Our target was a DUF4402 domain-containing protein from Burkholderiales, and the sequence used may be just one domain of it.

The target's sequence: MNRNSRLLSIAFLLLGASLHPAAQAQTPVTKLPQGLTVKWLNTLTISPSSAVAGTKFTGTVKLARPAASDMQVSLGLDGAQATEGIGFVLNGVVMPPFVKVLAGQDRAAFTVTTSGSVAKIRSKTFTARAYYGSESLAASFTVNWLATR

The starting design, a 74-residue minibinder: MAGFKLILFDDPNGIAVVVALKYDDGKSKFLHLQFKSKEEKKAFLERLKNPDDDFKRALAERPGSPYVSAKELQ

Modelled complex:
């Protein structure tokens, strides 16, 4: 039983993850089993929005409703490199790959660390992202490698 | 299929993974995948251990972040 991973297997995962127009194909049911009625991600914020390098920024993912069970939200940093065991790294900015919203809570926080040792960059605006199912959010924050006076 | 290394971020208690394709020039592409179940996740991860060329090509051809969508404030 040799399982060659066919392109269809990947397409199945992509189709399953991104395809939910099946809400239009539902049989008439009083309670719609459409998972589609629920938007989970509400906001992603990074605080402060701008700070000197070395500052730890706090990211917060807020849900539109309390989590029914523990929810894993995956994170991203535009342009970052992957670093095994850490997450995303770009210009001394480090983000974890996930944040968990505990059952019954509507939000969770994660830490973005920043470094003051990035040559030739004085200021840069970064885009953080949060992902859940087919949903995504973005938030920007700015790191300054010069004193902000 | 040469040209990239696969890096996996996984939380065994979750149904999502992040798969990074780290290319030889140091750039990375990220796939944010969420499965319908832990069983589907497990099956995907088993295939990721010994990916054939078609699987690698499909991963490389999938749009990655940040280029997947710009609908974040919809």
């Amino acid at each position: 039983m040799n399982r060659n991973s066919r392109l269809l297997s990947i397409a199945f995962l992509l189709l399953g993850a991104s395809l939910h127009p099946a809400a239009q194909a539902q049989t008439p049911v009083t309670k719609l089993p459409q998972g589609l009625t629920v938007k989970w991600l509400n906001t992603l914020t990074i605080s402060p929005s701008s700070a000197v390098a070395g500052t730890k920024f706090t990211g917060t993912v807020k849900l539109a409703r309390p989590a029914a069970s523990d929810m894993q939200v995956s994170l991203g940093l535009d342009g970052a490199q992957a670093t095994e065991g850490i997450g995303f790294v770009l210009n001394g900015v480090v983000m974890p790959p996930f944040v968990k919203v505990l059952a019954g809570q509507d939000r969770a926080a994660f830490t973005v660390t920043t470094s003051g040792s990035v040559a030739k960059i004085r200021s840069k605006t970064f885009t953080a992202r949060a992902y859940y199912g087919s949903e995504s959010l973005a938030a920007s924050f700015t790191v300054n490698w010069l004193a902000t006076r | 299929m040469a040209g990239f290394k696969l890096i996996l971020f996984d939380d065994p208690n979750g149904i999502a993974v992040v798969v990074a394709l780290k290319y030889d020039d140091g750039k990375s592409k990220f796939l944010h995948l969420q499965f319908k179940s832990k069983e589907e996740k497990k099956a995907f991860l088993e295939r990721l251990k010994n990916p054939d060329d078609d699987f690698k090509r499909a991963l490389a051809e999938r749009p990655g972040s940040p280029y997947v969508s710009a609908k974040e404030l919809q």

The site lay mostly on the target's strands. At the start, binder I7, F9, V18 and F30 covered a largely nonpolar patch that included target A82, F88, P97 and F98. Beside it, the binder's A16 backbone hydrogen-bonded to target Q72, and binder H32 to target S74. Every structure and every effect on binding here came from a prediction model, and none from a laboratory test.

## Trial 1: E40->R

Relative to the starting design, E40->R seemed in the model to leave complex formation unaffected. In the binder's first helix, the glutamate had no steady target contact, and the arginine only grazed target L19. The pose shifted, but the reversed charge found no partner. We kept the starting design.

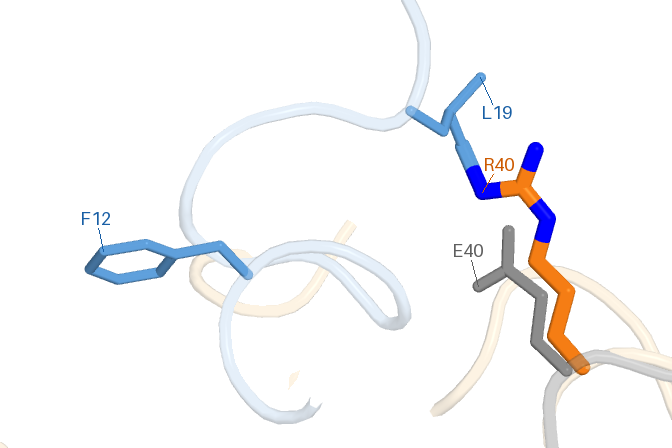
Binder E40->R near target F12 and L19, with the old side chain gray, the new one orange and target residues blue, as in all the close-ups. Each close-up shows one of several predicted models, with close polar atoms joined by dashes; the text counts only contacts that most of the models share.

## Trial 2: S28->Q and P66->E

Together, S28->Q and P66->E were predicted to be strongly affinity-enhancing. On the binder's third strand, the short serine had only brushed target A80, Q81 and A82. Glutamine reached farther, packing against Q81 and hydrogen-bonding to the backbones of A80 and A82. On the fourth strand, the proline's faint contacts with target D78 and R129 gave way to no steady contact.

The pose shifted too, and binder D11 gained a hydrogen bond to target Q72, while binder Q34 lost one to the target's G133 backbone. The longer reach at 28 may have helped, as may removing a proline from a strand, but we could not separate the two. This pair became the current lead.

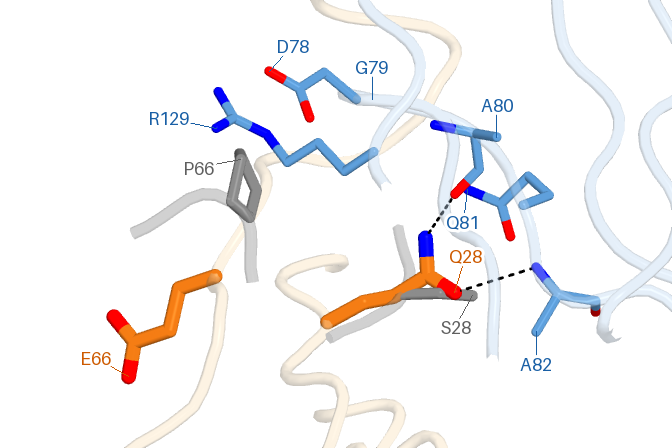
Binder S28->Q and P66->E, with target D78, A80, Q81, A82 and R129.

## Trial 3: L8->I

The L8->I change boosted predicted affinity. Neither residue, on the binder's first strand, touched the target steadily, so contacts did not explain the gain. Isoleucine's branched side chain generally suits strands and may have influenced the pose, which shifted. We carried I8 forward.

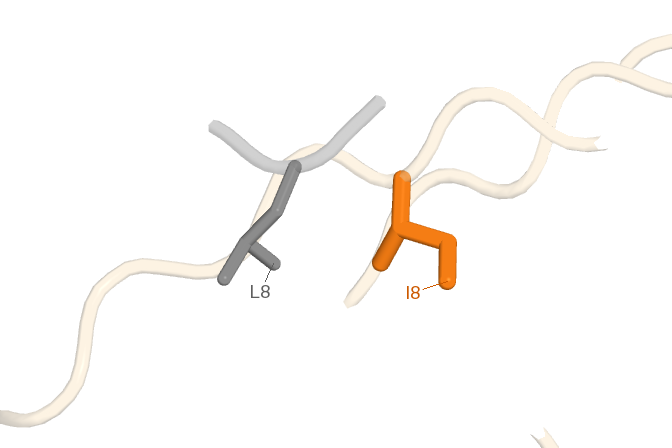
Binder L8->I, with no target residue close enough to be drawn.

## Trial 4: K22->L and Q28->L

With K22->L and Q28->L, predicted affinity decreased sharply. Binder K22, on the second strand, had hydrogen-bonded to target Q81, while binder Q28 had bonded to the backbone on either side of it. Leucine side chains can make no such bonds, and the model found no reliable way to place this variant. Stripping both polar groups at once may have been too much, though neither change could be singled out. The current lead stayed.

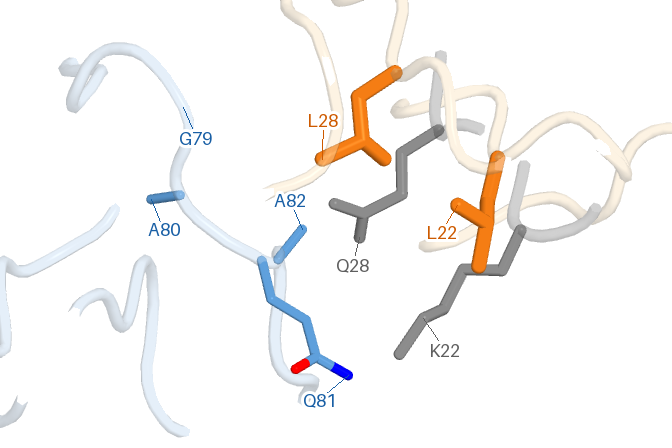
Binder Q28->L and K22->L, with target G79, A80, Q81 and A82.

## Trial 5: I15->T

The I15->T variant's predicted grip was tighter than before. This binder loop residue hydrogen-bonded to target Q72 through its backbone both before and after, so its own contacts offered no explanation. Perhaps a smaller, polar side chain suited the loop better. As the pose shifted, binder Q28 traded its bond to the target's A80 backbone for one to Q81, and binder K22 and S69 lost their bonds to Q81. T15 joined the current lead.

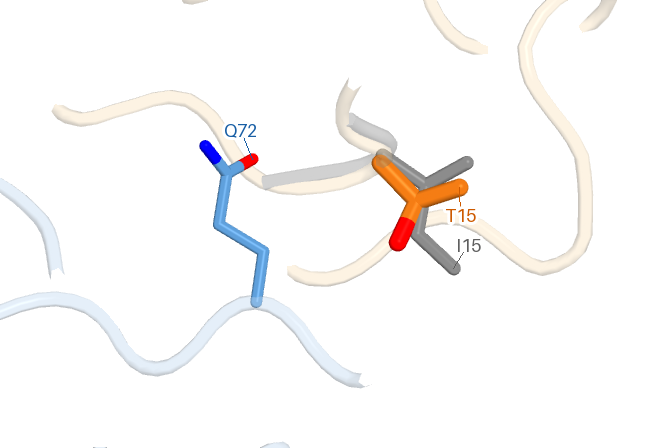
Binder I15->T beside target Q72, with the old binder laid onto the new pose.

## Trial 6: D54->E

The modelled interaction of the D54->E variant kept about the strength of the current lead. The change lengthened an acidic side chain in the binder's second helix, and although the pose shifted, neither version made steady contact with the target. We stayed with D54.

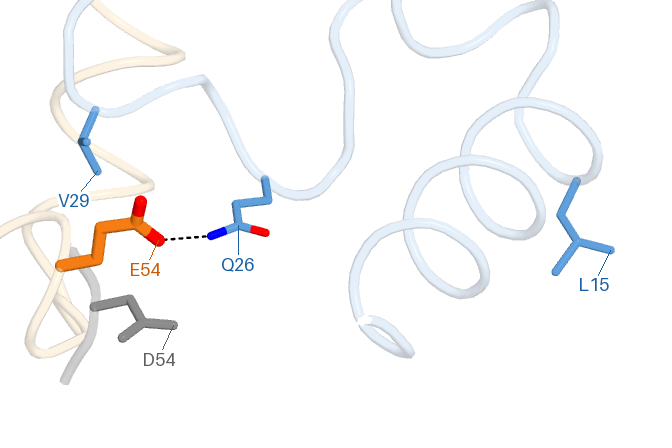
Binder D54->E, with target L15, Q26 and V29.

## Trial 7: A16->E and R47->V

Relative to the current lead, A16->E with R47->V seemed in the model to strongly disfavor complex formation. On the binder's second strand, A16 had packed against target Q72 and F98 and bonded to Q72 through its backbone. Glutamate kept only the packing on Q72, and binder T15 and Q34 also lost their bonds to that residue as the pose moved.

In the binder's first helix, valine gave up the arginine's slight touch on target T27. A long, charged side chain at 16 was the likelier culprit, although the pairing left that unproven. We kept neither change.

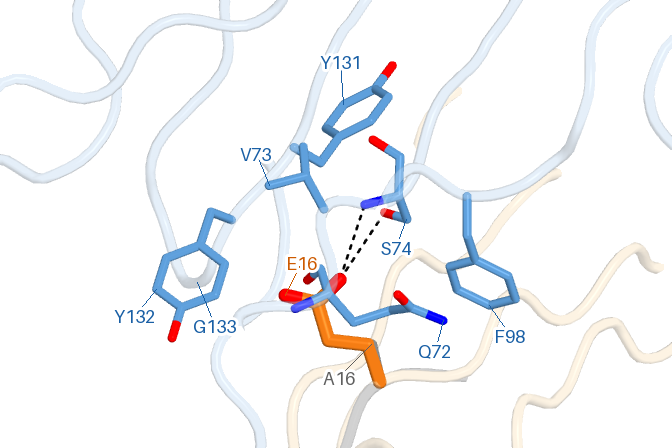
Binder A16->E among target Q72, S74, F98 and Y131, with the old binder laid onto the new pose.

## Trial 8: D10->L

D10->L was predicted to be affinity-reducing. Both side chains only skimmed target F98, so the greasier leucine bought no real packing, and the pose shifted. The contacts left the loss unexplained, though aspartate often helps shape turns and may have done so in this binder loop. D10 remained.

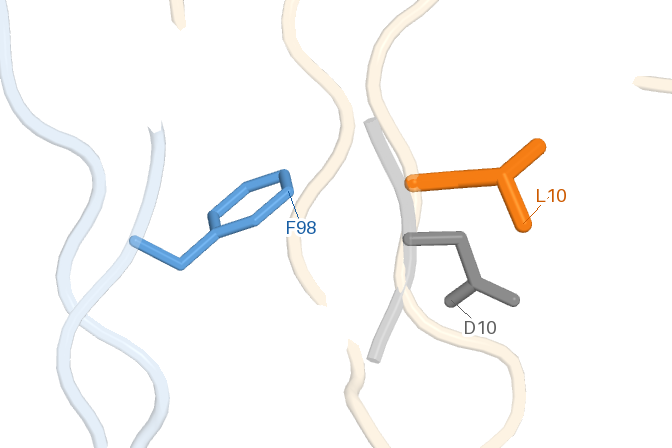
Binder D10->L near target F98.

## Trial 9: V18->N

The V18->N change severely compromised predicted affinity. From the binder's second strand, valine had rested against two target rings, F88 and F98. Asparagine kept F98 and gained a hydrogen bond to target S74, but lost F88. In the shifted pose, binder Q28 also lost its bond to target Q81, and binder Q34 its bond to the target's Q72 backbone. A new hydrogen bond apparently could not pay for putting a polar amide on an aromatic patch. We kept the valine.

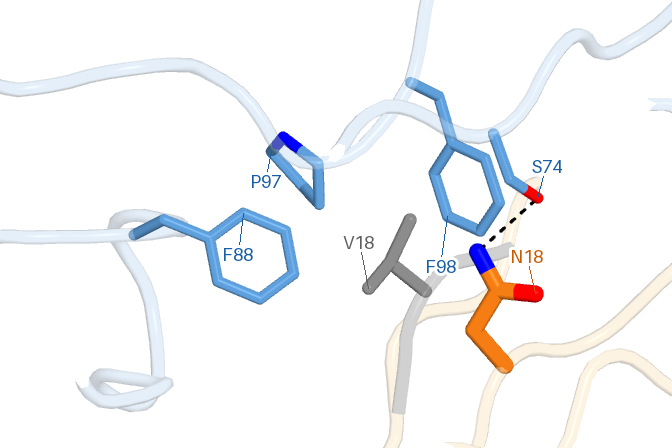
Binder V18->N, with target S74, F88, P97 and F98.

## Trial 10: F9->L and K36->L

With F9->L and K36->L, predicted affinity increased. On the binder's first strand, leucine retained the phenylalanine's packing on target A82, G87, F88 and P97, while giving up T83 and F98. At binder loop position 36, lysine had made no steady contact, and leucine just brushed target V29 and T30.

Notice what happened elsewhere as the pose moved. Binder S65 and E66 both bonded to the target's G133 backbone, and the binder's G26 backbone bonded to target Q81, though binder I7 left target E84. A smaller residue at 9 may have let the binder settle differently, but neither change was tested alone. Both went into the current lead.

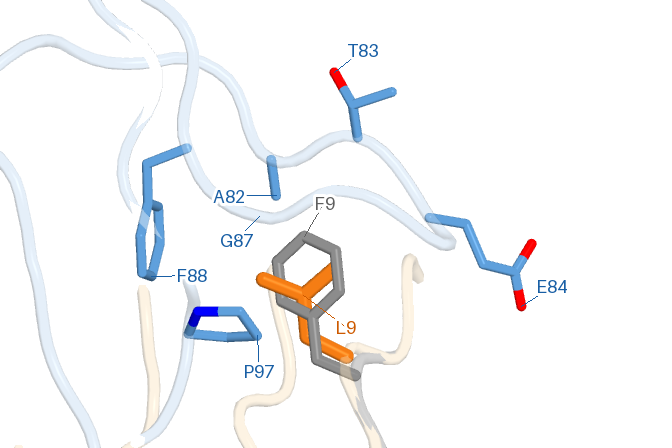
Binder F9->L, with target A82, T83, G87, F88 and P97, and the old binder laid onto the new pose.

## Trial 11: Q28->L

The Q28->L variant's predicted grip was about as tight as before. Leucine still packed on target Q81, but lost the glutamine's hydrogen bonds to Q81 and the A82 backbone. The pose shifted, binder G26 let go of Q81, and binder I7 and I8 picked up contacts with target E84, perhaps in compensation.

So the glutamine's bonds looked dispensable here. That pointed back to K22->L, or to the combination, in trial 4, although the design had changed since then. The current lead kept Q28.

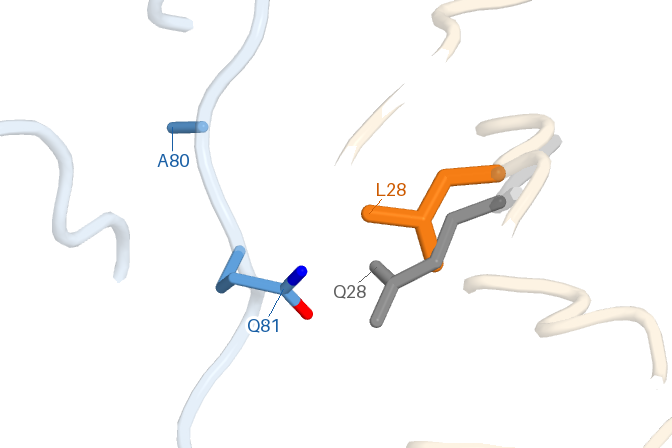
Binder Q28->L beside target A80 and Q81, with the old binder laid onto the new pose.

## Trial 12: A16->D and L36->V

With A16->D and L36->V, the modelled interaction lost a great deal of strength against the current lead. No trustworthy pose emerged, so we had only the old contacts to go on. Binder L36 had scarcely met target V29 and T30, whereas binder A16 had sat against target Q72 and F98. As with glutamate, a charge in that spot was the natural suspect, again without being isolated. Both changes were dropped.

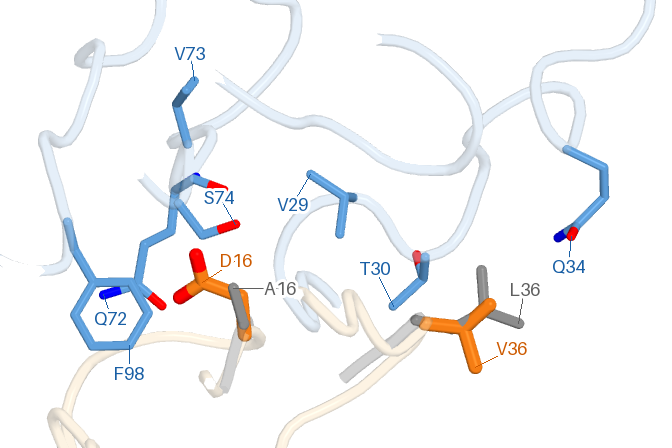
Binder A16->D and L36->V, with target V29, T30, Q72 and F98, and the variant laid onto the earlier design's pose.

## Trial 13: A16->V

Relative to the current lead, A16->V seemed in the model to disfavor complex formation. Valine preserved the alanine's backbone bond to target Q72 and its packing on Q72 and F98. Yet the pose shifted, breaking bonds from the binder's N13 backbone to target K100 and from binder Q34 to the target's Q72 backbone. This change came alone and added no charge, which suggested that bulk itself was a problem at 16. We kept the alanine.

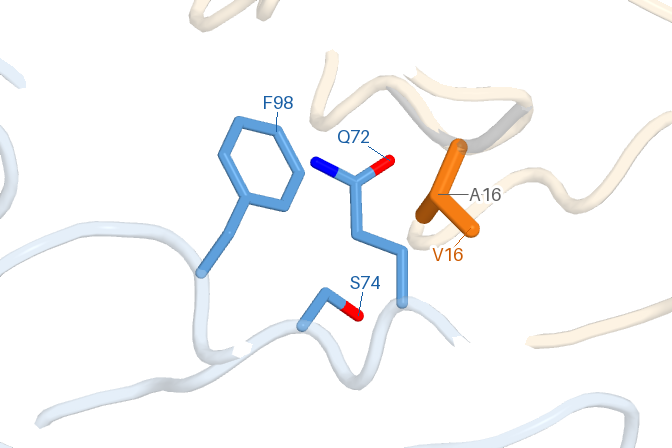
Binder A16->V, with target Q72, S74 and F98, and the old binder laid onto the new pose.

## Trial 14: I7->L and Y67->F

The pair I7->L and Y67->F was predicted to be affinity-enhancing. On the binder's first strand, leucine packed on target A82 just as isoleucine had. On the fourth, phenylalanine kept the tyrosine's contacts with target Y132 and G133, but exchanged target Q34 and G35 for target L36. A ring without a hydroxyl might suit that nonpolar neighbor, though the gain belonged to the pair. Binder Q28 also regained its bond to the target's A80 backbone, while binder G26 lost its bond to target Q81. We carried both changes forward.

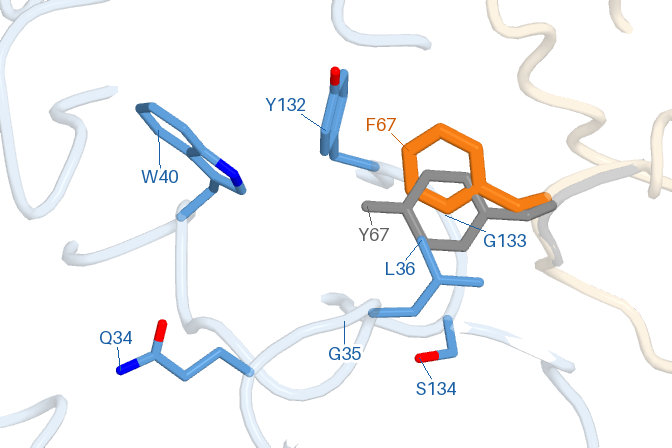
Binder Y67->F, with target Q34, G35, L36, Y132 and G133.

## Trial 15: N13->D and A16->N

Together, N13->D and A16->N compromised predicted affinity. In the binder's loop, N13 had bonded through its backbone to target K100, and aspartate hardly reached that lysine despite its opposite charge. Asparagine at 16 kept the packing on target Q72 and F98, and bonded to both the side chain and backbone of Q72.

However, binder D11 and T15 lost their own bonds to Q72, and binder Q28 lost its bond to target A80. The larger residue at 16 may have displaced its neighbors, though D13 could share the blame. The current lead stood.

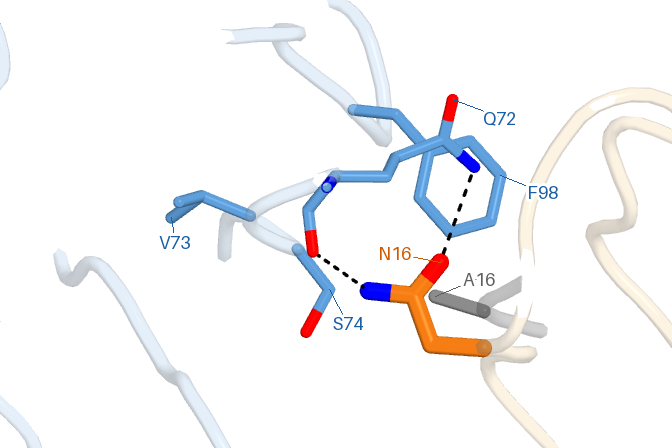
Binder A16->N, with target Q72, V73, S74 and F98.

## Trial 16: G26->A and H32->Q

With G26->A and H32->Q, predicted affinity decreased steeply, and the model could not settle on a pose. Both residues lay on the binder's third strand. G26 had only grazed target Q81, while H32 had hydrogen-bonded to target S74 and packed on Y131. Glutamine can hydrogen-bond but lacks histidine's ring, and alanine forbids some backbone shapes open to glycine. Either could have mattered, and we kept neither.

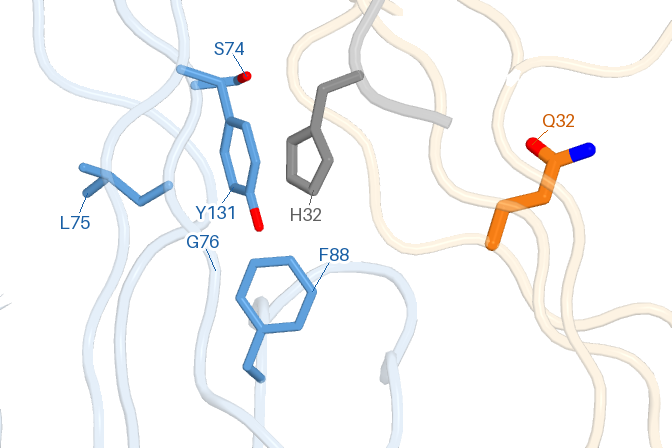
Binder H32->Q, with target S74, F88 and Y131, and the variant laid onto the earlier design's pose.

## Trial 17: T15->I

The T15->I variant's predicted grip was looser than before. The binder loop's backbone bond to target Q72 survived, so once more the contacts gave no reason. Still, this reversal agreed with trial 5, with threonine favored in both settings. T15 stayed.

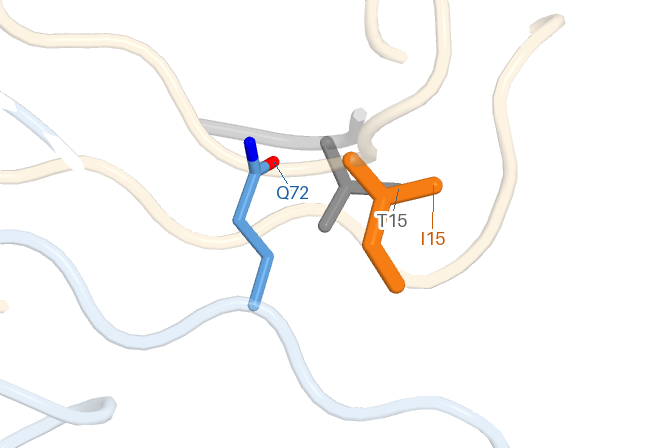
Binder T15->I beside target Q72.

## The resulting design

The best design came from trial 14. It carried I7->L, L8->I, F9->L, I15->T, S28->Q, K36->L, P66->E and Y67->F, and was predicted to bind far better than the start, with a confidently modelled interface.

Its sequence: MAGFKLLILDDPNGTAVVVALKYDDGKQKFLHLQFLSKEEKKAFLERLKNPDDDFKRALAERPGSEFVSAKELQ

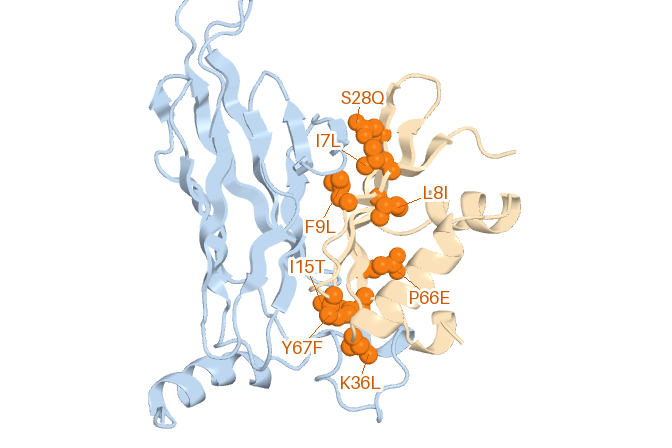
The whole final complex, with the target pale blue, the binder pale orange and side chains that differ from the start as orange spheres.

So what did this target want? The predictions favored a nonpolar center, with binder L7, L9, V18 and F30 covering target A82, F88, P97 and F98. Beside it, they favored a polar network, with binder D11, T15, A16 and Q34 bonding to target Q72, and the N13 backbone to target K100. Threonine was preferred to isoleucine at 15, and small alanine to everything tried at 16.

At one edge, binder Q28 met target A80 and Q81, though leucine served about as well. At the other, binder H32 met target S74 and Y131, binder S65 and E66 bonded to the target's G133 backbone, and the ring of binder F67 lay against target L36 and Y132. Several of these residues were changed only in pairs or never varied, so their individual worth remained uncertain.

The predictions argued against extra bulk at binder position 16, a polar amide at 18 and leucine at 10. They also disfavored replacing K22 and Q28 together with leucines, or G26 and H32 together with alanine and glutamine. Above all, they favored keeping the aromatic patch covered and the bonds around target Q72 intact over adding a hydrogen bond at their expense.